# Designing an antibody Fv against a Pseudoalteromonas PPC domain

The starting design was an antibody Fv modelled against a PPC domain-containing protein from *Pseudoalteromonas*. All structures and outcomes here are computed predictions, and no affinity was measured.

Target sequence: MVEAYSAINNVYLTGSFEPAGALEPINRVEDNISVNTGDWQRFEQRLAAGYASLNVAISGGSGDADLYLNFGAHLQIHNLCVGHINGNTESCTVSATQAGIWHIDVKGYHNASGIRLTINAQ

Starting Fv: VH: QVQLVQSGAEVKKPGASVKVSCKVSGYTFDNYFIHWVRQAPGKGLEWMGGFARLIGYAIYAQKFQGRVTMTEDTSTDTAYMELSSLRSEDTAVYYCATPTKEAEYSWVLDPWGRGTLVTVSS VL: QSALTQPPSASGSPGQSVTISCTGTSSDVKRLKVVSWYQQHPGKAPKLMIYEVSKRPSGVPDRFSGSKSGNTASLTVSGLQAEDEADYYCSSVDSSTNGLVFGTGTKVTVL

Predicted complex (target, then binder):
Amino acid sequence: MVEAYSAINNVYLTGSFEPAGALEPINRVEDNISVNTGDWQRFEQRLAAGYASLNVAISGGSGDADLYLNFGAHLQIHNLCVGHINGNTESCTVSATQAGIWHIDVKGYHNASGIRLTINAQ
Amino acid sequence: QVQLVQSGAEVKKPGASVKVSCKVSGYTFDNYFIHWVRQAPGKGLEWMGGFARLIGYAIYAQKFQGRVTMTEDTSTDTAYMELSSLRSEDTAVYYCATPTKEAEYSWVLDPWGRGTLVTVSS
Amino acid sequence: QSALTQPPSASGSPGQSVTISCTGTSSDVKRLKVVSWYQQHPGKAPKLMIYEVSKRPSGVPDRFSGSKSGNTASLTVSGLQAEDEADYYCSSVDSSTNGLVFGTGTKVTVL
């Protein structure tokens, strides 16, 4: 619910105001990722409360890399999503998110380079 | 040191529901995913789904969508699997299991509960 | 329907080796990058024997070994002992459903 009008001297004639704390979509891109066989490239994404979904994906480049998505500041003992398809095209989507740090890990199954990582939350 | 103690055997009629419990002890972190796997007599292992305790997120195998609910009571460290609209083919031993801390970013189950036999008969 | 196919049975004499195959039948499990093996004695819960293709958890004897080639993973039990008589299941992750998949199971008999 919004107020239609809040300032009489300067004519703010809007019938509404923005709610405090509105979430901005996250649309993050990391380019030119390289990882050798057996090695990791690790990324973090902090989420505020209230995002309905988180999508992480890798694509492009050469080689064969895998994608892992996890949540929390504690030791990782379970992957919420994994991408193990041949090549570098992998995607993970979680439709229920939680505030905190999300861990996005890219592992080289074979030497890989030129990979794009996208992280989208809405 | 993690132990999974499951509720006792149940006998149910077709059309009923069953709720199997799995009490976790010796666990010092919140970051685990409890899996539910069933095994009909003389048959193989069938993954039913799992529940990620950190975010309250359940993943259900498609076969069980609409009939299964996985939850937890954090005050007692007890996970629950409820299966509704029971049929005779739901007669099985129902296991809970957690990911091993030895594996990195894998869906590798150790330890397992001892199982709960659910018999569905008229 | 399991996406991981195993032979229904295998057998060997004490001291011999038995190899059990696990073949992916869908594109998502075809690479078998993350394969585990479980041993199950009658009336007991499964026990983890191999994870991540070839790694042994603490307490599992080194006569249990795992490998893969293409879309087929293998468990080899060498120096076969009577206690190795059990059902064996492979397992992996199906990326398309983000779910755990078990193989069809292999009964190992020690002759």

Heavy- and light-chain residues carry the prefixes H: and L:, and target residues have none. Numbering is sequential along each chain.

The heavy chain lay across the target loop around Ile77 and His78, with H:Ile55 of CDR-H2 against Phe71, Leu80 and Gln98. In CDR-L1, L:Arg31 and L:Lys33 formed salt bridges with Asp64 and Asp66, while L:Val34 rested on His84. From CDR-L3, L:Ser95 and L:Asn98 hydrogen-bonded to the backbone of His84 and Leu80, respectively.

Each step was made on, and compared with, the best design so far, called the template. Changes were carried forward only when they produced a new template.

## Step 1

H:F33I/H:Y57I/L:R31N/L:N98H left the modelled interaction about the same, and the starting design remained the template. Asparagine at L:31 gave up arginine's salt bridges to Asp64, Asp66 and Glu90, contacting only Asn86. L:His98 still bonded to target backbone, now at Val82 and Ser91, while H:Ile33 (CDR-H1) packed on Leu80 and H:Ile57 (CDR-H2) stayed on Ala96. The arginine's salt bridges were either dispensable or offset by the other changes.

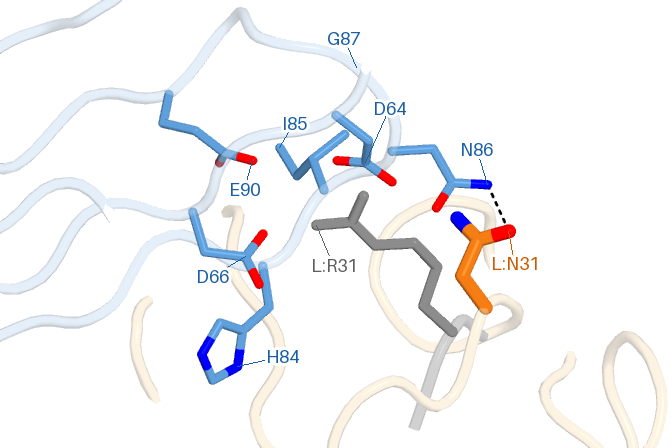
L:R31N near Asp64, Asp66, Asn86 and Glu90, with the old side chain gray, the new one orange and target residues blue. Here and below, any dashes link polar atoms that lie close in one sampled model; the text goes by what most predictions agree on, which may be fewer bonds.

## Step 2

H:N31H/H:F33H/L:S95I/L:N98I was predicted to bind far worse. The variant could not be placed reliably on the target, so its contacts are unknown. Both CDR-H1 residues had only grazed the target, whereas L:Ser95 and L:Asn98 had hydrogen-bonded to its backbone. An isoleucine side chain cannot do that, which makes the CDR-L3 changes plausible but unproven causes.

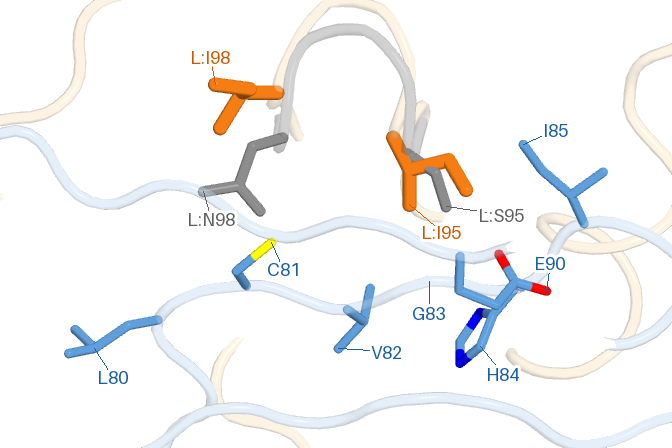
L:S95I/L:N98I near Leu80, Cys81 and His84, with the variant laid onto the earlier design's pose.

## Step 3

L:L100A was predicted to be harmless, but offered no gain and was not kept. Neither leucine nor alanine at this CDR-L3 position made steady contact with the target. Elsewhere, H:Trp107 came to rest on Cys81 without evident benefit.

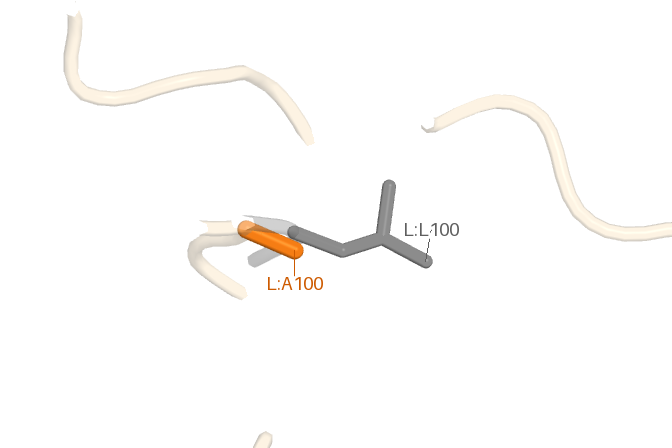
L:L100A, with no target residue close enough to be drawn.

## Step 4

With H:W107R alone, the modelled interaction got stronger, and this became the template. The CDR-H3 tryptophan had only brushed Asn79, while arginine hydrogen-bonded to that residue's backbone. A long, flexible donor appears to suit this exposed main chain better than a rigid ring. L:Lys33 also gained a bond to the Ile85 backbone, and framework residue L:Lys68 lost its bond to Tyr109.

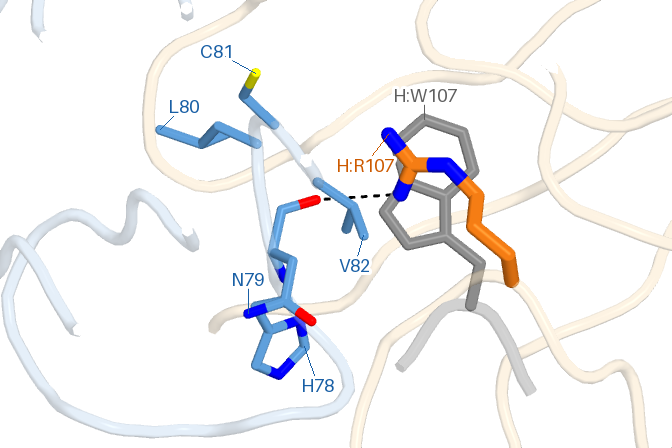
H:W107R beside the target stretch from His78 to Val82.

## Step 5

H:Y32F/L:N98T was predicted to be harmful. Tyrosine and phenylalanine at H:32, in CDR-H1, both made only marginal contact with His78. Threonine at L:98 still packed on Cys81 but lost asparagine's hydrogen bonds to the backbone of Leu80 and Val82. That loss is the likelier cause, perhaps because threonine's hydroxyl does not reach as far as the amide.

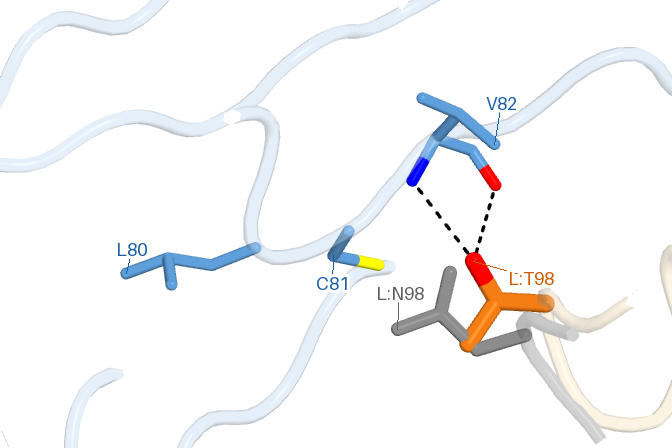
L:N98T beside Leu80, Cys81 and Val82.

## Step 6

The modelled interaction weakened with H:N31E/H:Y32S/H:Y57M/L:K33R. Arginine at L:33 preserved the salt bridges to Asp64 and Asp66, but lacked lysine's packing on His84 and Asn86 and its bond to the Ile85 backbone. H:Glu31 lost asparagine's contacts with His78, H:Ser32 stayed peripheral, and H:Met57 lay on Val94 and Ala96. The losses at either L:33 or H:31 could account for the result.

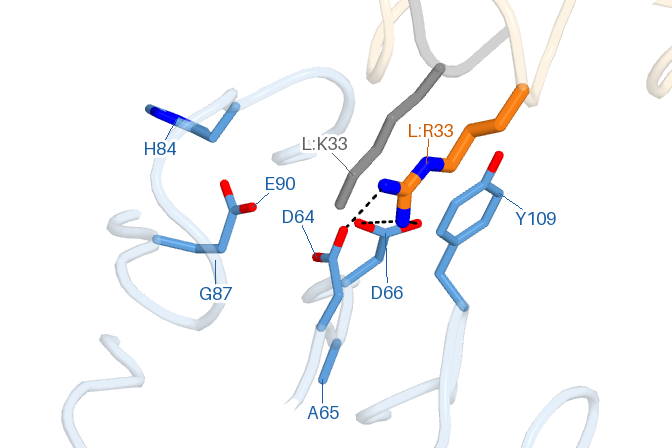
L:K33R near Asp64, Asp66, His84 and Tyr109.

## Step 7

H:K101F/L:K33Y was predicted to bind worse. Phenylalanine at H:101, in CDR-H3, packed on Ile77 as lysine had. Tyrosine at L:33 kept only the contact with Tyr109, leaving the two aspartates without that positive charge. L:Lys30 picked up a salt bridge to Asp64, but this apparently did not make up for it.

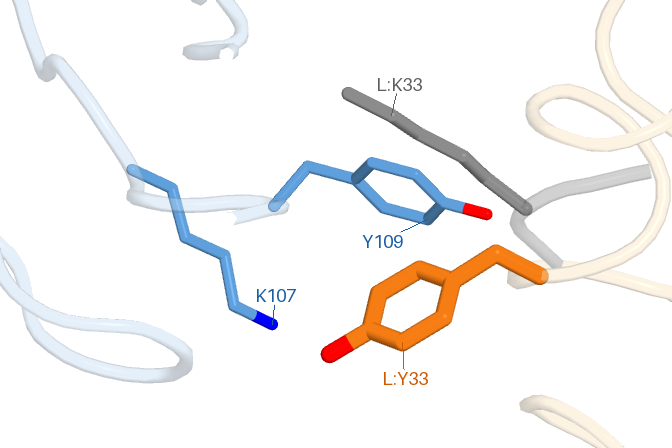
L:K33Y near Lys107 and Tyr109, with the old binder laid onto the new pose.

## Step 8

L:V29H/L:V34H, both in CDR-L1, was predicted to be helpful and gave the new template. Position L:29 had no steady target contact before or after. Valine at L:34 had touched only His84, while histidine also packed on Tyr109 and hydrogen-bonded to Asp66. A polar ring suits this mix of aromatic and acidic neighbours, so L:His34 probably supplied the gain, although it was not tried alone. H:Arg107 also gained packing on Val82, and L:Val93 on His84.

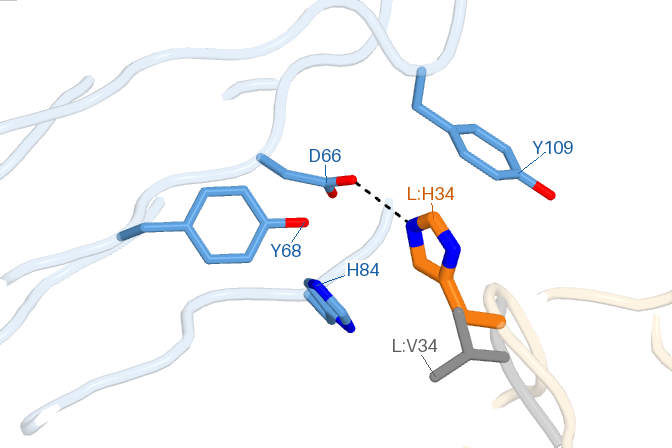
L:V34H among Asp66, Tyr68, His84 and Tyr109.

## Step 9

H:L54N/H:S106Q/L:R31L/L:H34T made the modelled interaction much weaker. L:Thr34 lost histidine's contacts with Asp66 and Tyr109, and H:Asn54 (CDR-H2) lost leucine's packing on Phe71 and His78. In CDR-H3, glutamine at H:106 bonded to the Ile77 backbone but gave up serine's main-chain pairing with Gln76 and part of its hold on Asn79. Any of these may have contributed. L:Arg31 had by now scarcely touched the target, so its replacement removed little direct contact.

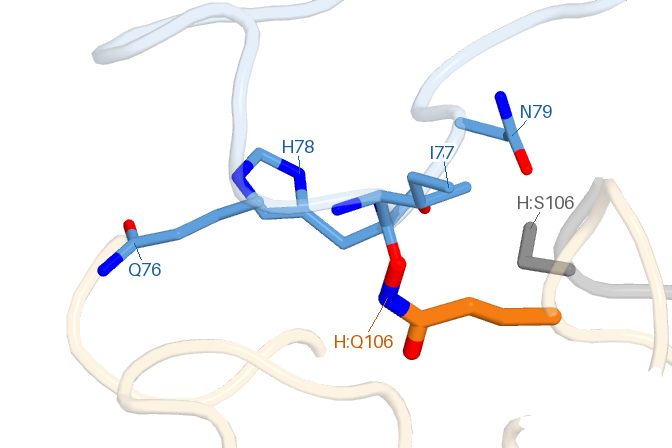
H:S106Q against Gln76, Ile77, His78 and Asn79.

## Step 10

Predicted binding was far worse with H:R53Y/H:Y57H/H:R107N/L:H34F. L:Phe34 packed on His84 and Tyr109 as histidine had, but could not hydrogen-bond to Asp66. H:Asn107 lost arginine's contacts with Asn79 and Val82, presumably because it was too short. In CDR-H2, H:His57 lost tyrosine's packing on Val94, and H:53 stayed out of contact. The losses at L:34 and H:107 are plausible causes, but cannot be separated.

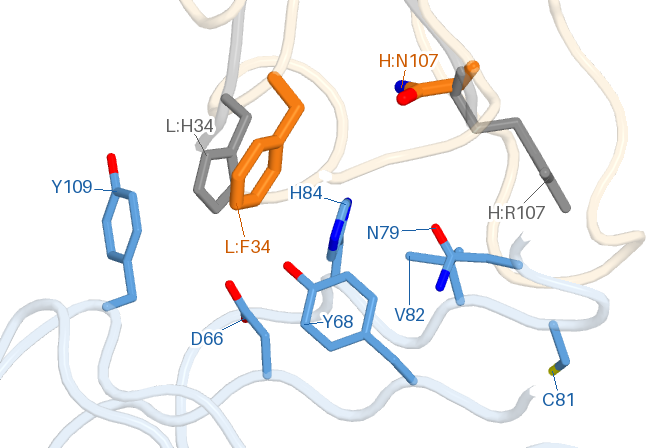
L:H34F/H:R107N near Asp66, Asn79, Val82, His84 and Tyr109.

## Step 11

H:A52K/H:G56R/H:K101E/L:K30G was predicted to bind better, and all four changes entered the template. Alanine at H:52, in CDR-H2, had only grazed Leu80. Lysine packed against it and was long enough to hydrogen-bond to Asn70 and the His78 backbone. H:Glu101 stayed on Ile77 and added a bond to His78, onto which H:Tyr27 and H:Phe29 of CDR-H1 also settled. H:Arg56 and L:Gly30 made little or no contact. A closer fit around His78 may explain the gain, though no single change can be credited.

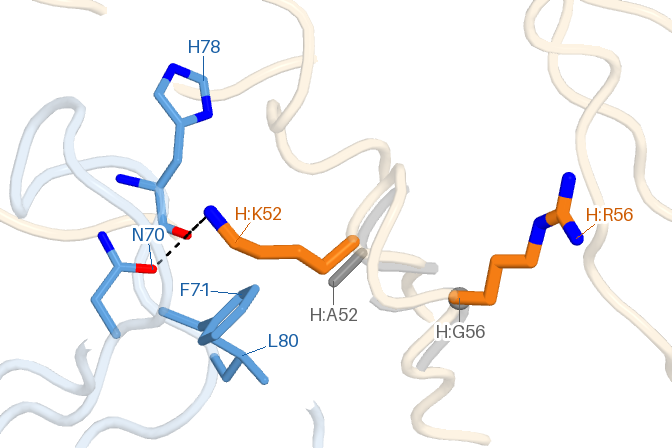
H:A52K/H:G56R near Asn70, Phe71, His78 and Leu80.

## Step 12

H:I59M/H:S106L/L:H29V/L:K33R was predicted to be very harmful. The pose shifted, and several CDR-H1 contacts with His78 disappeared. Leucine at H:106 lost serine's main-chain pairing with Ile77 and some of its bonding to Asn79, suggesting, with step 9, that a small hydroxyl side chain fits best here. L:Arg33 again kept the salt bridges but lost the Ile85 bond. Positions H:59 and L:29 had little contact either way.

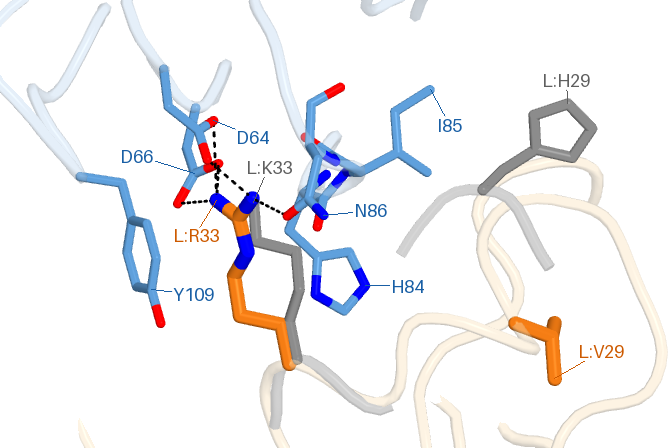
L:K33R/L:H29V near Asp64, Asp66, Ile85 and Tyr109, with the old binder laid onto the new pose.

## Step 13

The modelled interaction became much weaker with H:F29D/H:Y57K/H:E101K/H:R107F. H:Asp29 traded phenylalanine's packing on His74, Leu75 and His78 for a hydrogen bond to His78. Likewise, H:Lys57 traded packing on Leu80 and Val94 for a bond to the Ser95 backbone. H:Lys101 lost the His78 bond, and H:Phe107 kept Val82 but lost arginine's backbone bond, by then made to Leu80. The new polar contacts apparently fell well short of replacing what was lost.

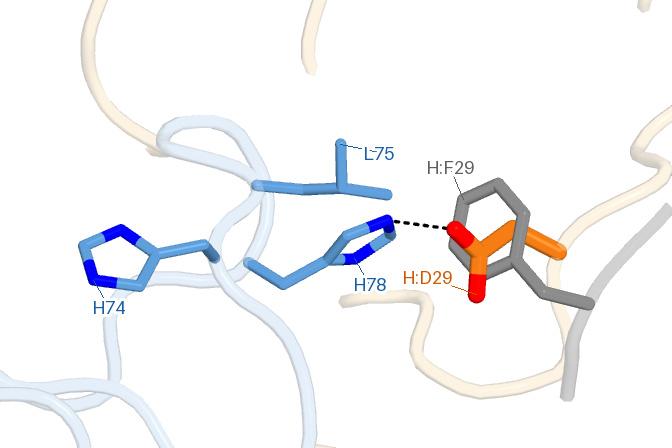
H:F29D beside His74, Leu75 and His78.

## Step 14

H:Y27N/H:F33L/H:K52Y/H:E101P was predicted to bind about as well as the template, which stayed in place. H:Asn27, H:Leu33 and H:Pro101 all lost most or all of their predecessors' contact with His78. Tyrosine at H:52 dropped the Asn70 bond but kept the His78 backbone bond and the Leu80 packing, and engaged the His78 side chain too. It may have compensated, or the lost contacts may have mattered little.

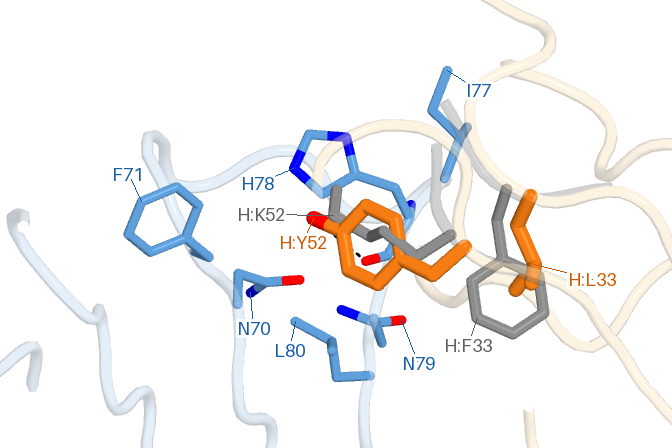
H:K52Y/H:F33L near Asn70, Ile77, His78 and Leu80.

## Step 15

Predicted binding worsened with H:R107Y/L:L100A. Tyrosine packed on Val82 but did not reproduce arginine's bond to the Leu80 backbone, while L:100 remained out of contact. Since L:L100A had been predicted to be harmless on the starting design, the arginine's removal was the likely cause.

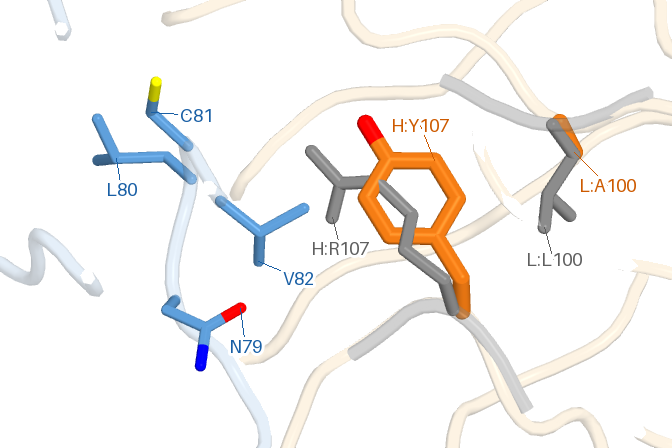
H:R107Y/L:L100A, with target residues Asn79, Leu80, Cys81 and Val82.

## Step 16

H:F33R/H:K52G weakened the modelled interaction. Arginine at H:33 retained phenylalanine's contacts with His78 and added packing on Leu80. Glycine at H:52, having no side chain, lost lysine's contacts with Asn70, His78 and Leu80. Together with step 14, this suggests that H:52 benefits from a long side chain with a hydrogen-bond donor.

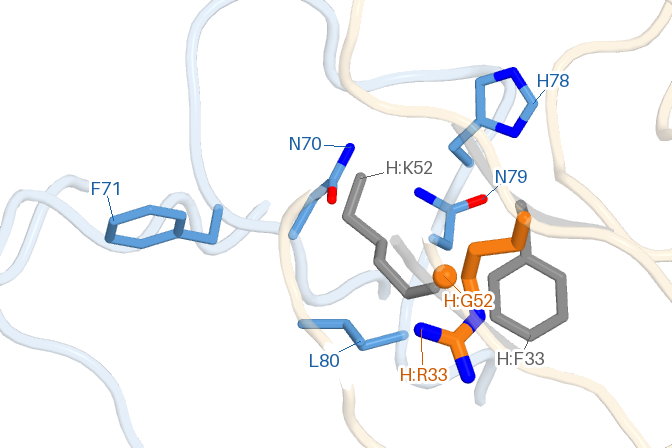
H:F33R/H:K52G near Asn70, His78 and Leu80.

## The final design

The best design was the template from step 11, which combined H:A52K/H:G56R/H:K101E/H:W107R/L:V29H/L:K30G/L:V34H. It was predicted to bind far better than the starting design, and its interface was modelled with confidence.

Final Fv: VH: QVQLVQSGAEVKKPGASVKVSCKVSGYTFDNYFIHWVRQAPGKGLEWMGGFKRLIRYAIYAQKFQGRVTMTEDTSTDTAYMELSSLRSEDTAVYYCATPTEEAEYSRVLDPWGRGTLVTVSS VL: QSALTQPPSASGSPGQSVTISCTGTSSDHGRLKHVSWYQQHPGKAPKLMIYEVSKRPSGVPDRFSGSKSGNTASLTVSGLQAEDEADYYCSSVDSSTNGLVFGTGTKVTVL

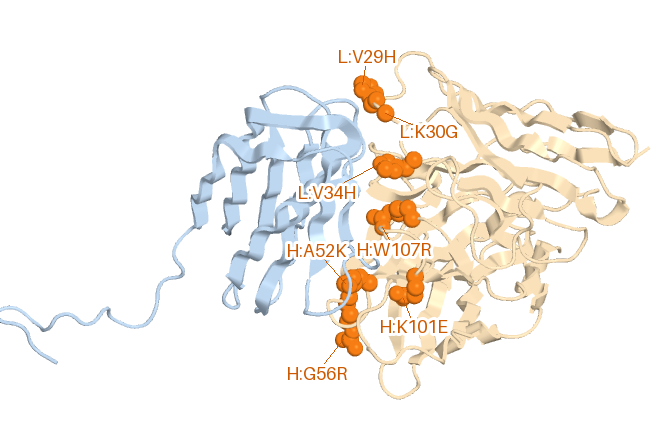
The whole final complex, with the target pale blue, the binder pale orange and side chains that differ from the start as orange spheres.

## What the predictions favor on this target

Along Ile77 to Val82, the predictions favor side chains that can hydrogen-bond to exposed backbone. These were arginine at H:107, a small serine at H:106, asparagine at L:98 (histidine appeared tolerated) and a long donor such as lysine or tyrosine at H:52. Only the arginine's benefit was isolated by a single change.

At Asp64 and Asp66, they favor lysine at L:33, which paired with the acids while also reaching Ile85. Beside it, they favor histidine at L:34, which combined ring packing on His84 and Tyr109 with a bond to Asp66. The nonpolar patches around Leu75, Phe71, Leu80 and Val94 appear to suit hydrophobic or aromatic partners, as supplied by H:Phe29, H:Ile55 and H:Tyr57.

The predictions argue against aromatic or short side chains at H:107, bulk at H:106, glycine at H:52, and isoleucine or threonine at L:98. They also disfavor arginine or tyrosine at L:33 and side chains at L:34 that cannot bond to Asp66, though these warnings all come from combined changes. Keeping the charge or the packing alone was often not enough when a hydrogen bond went with the old side chain.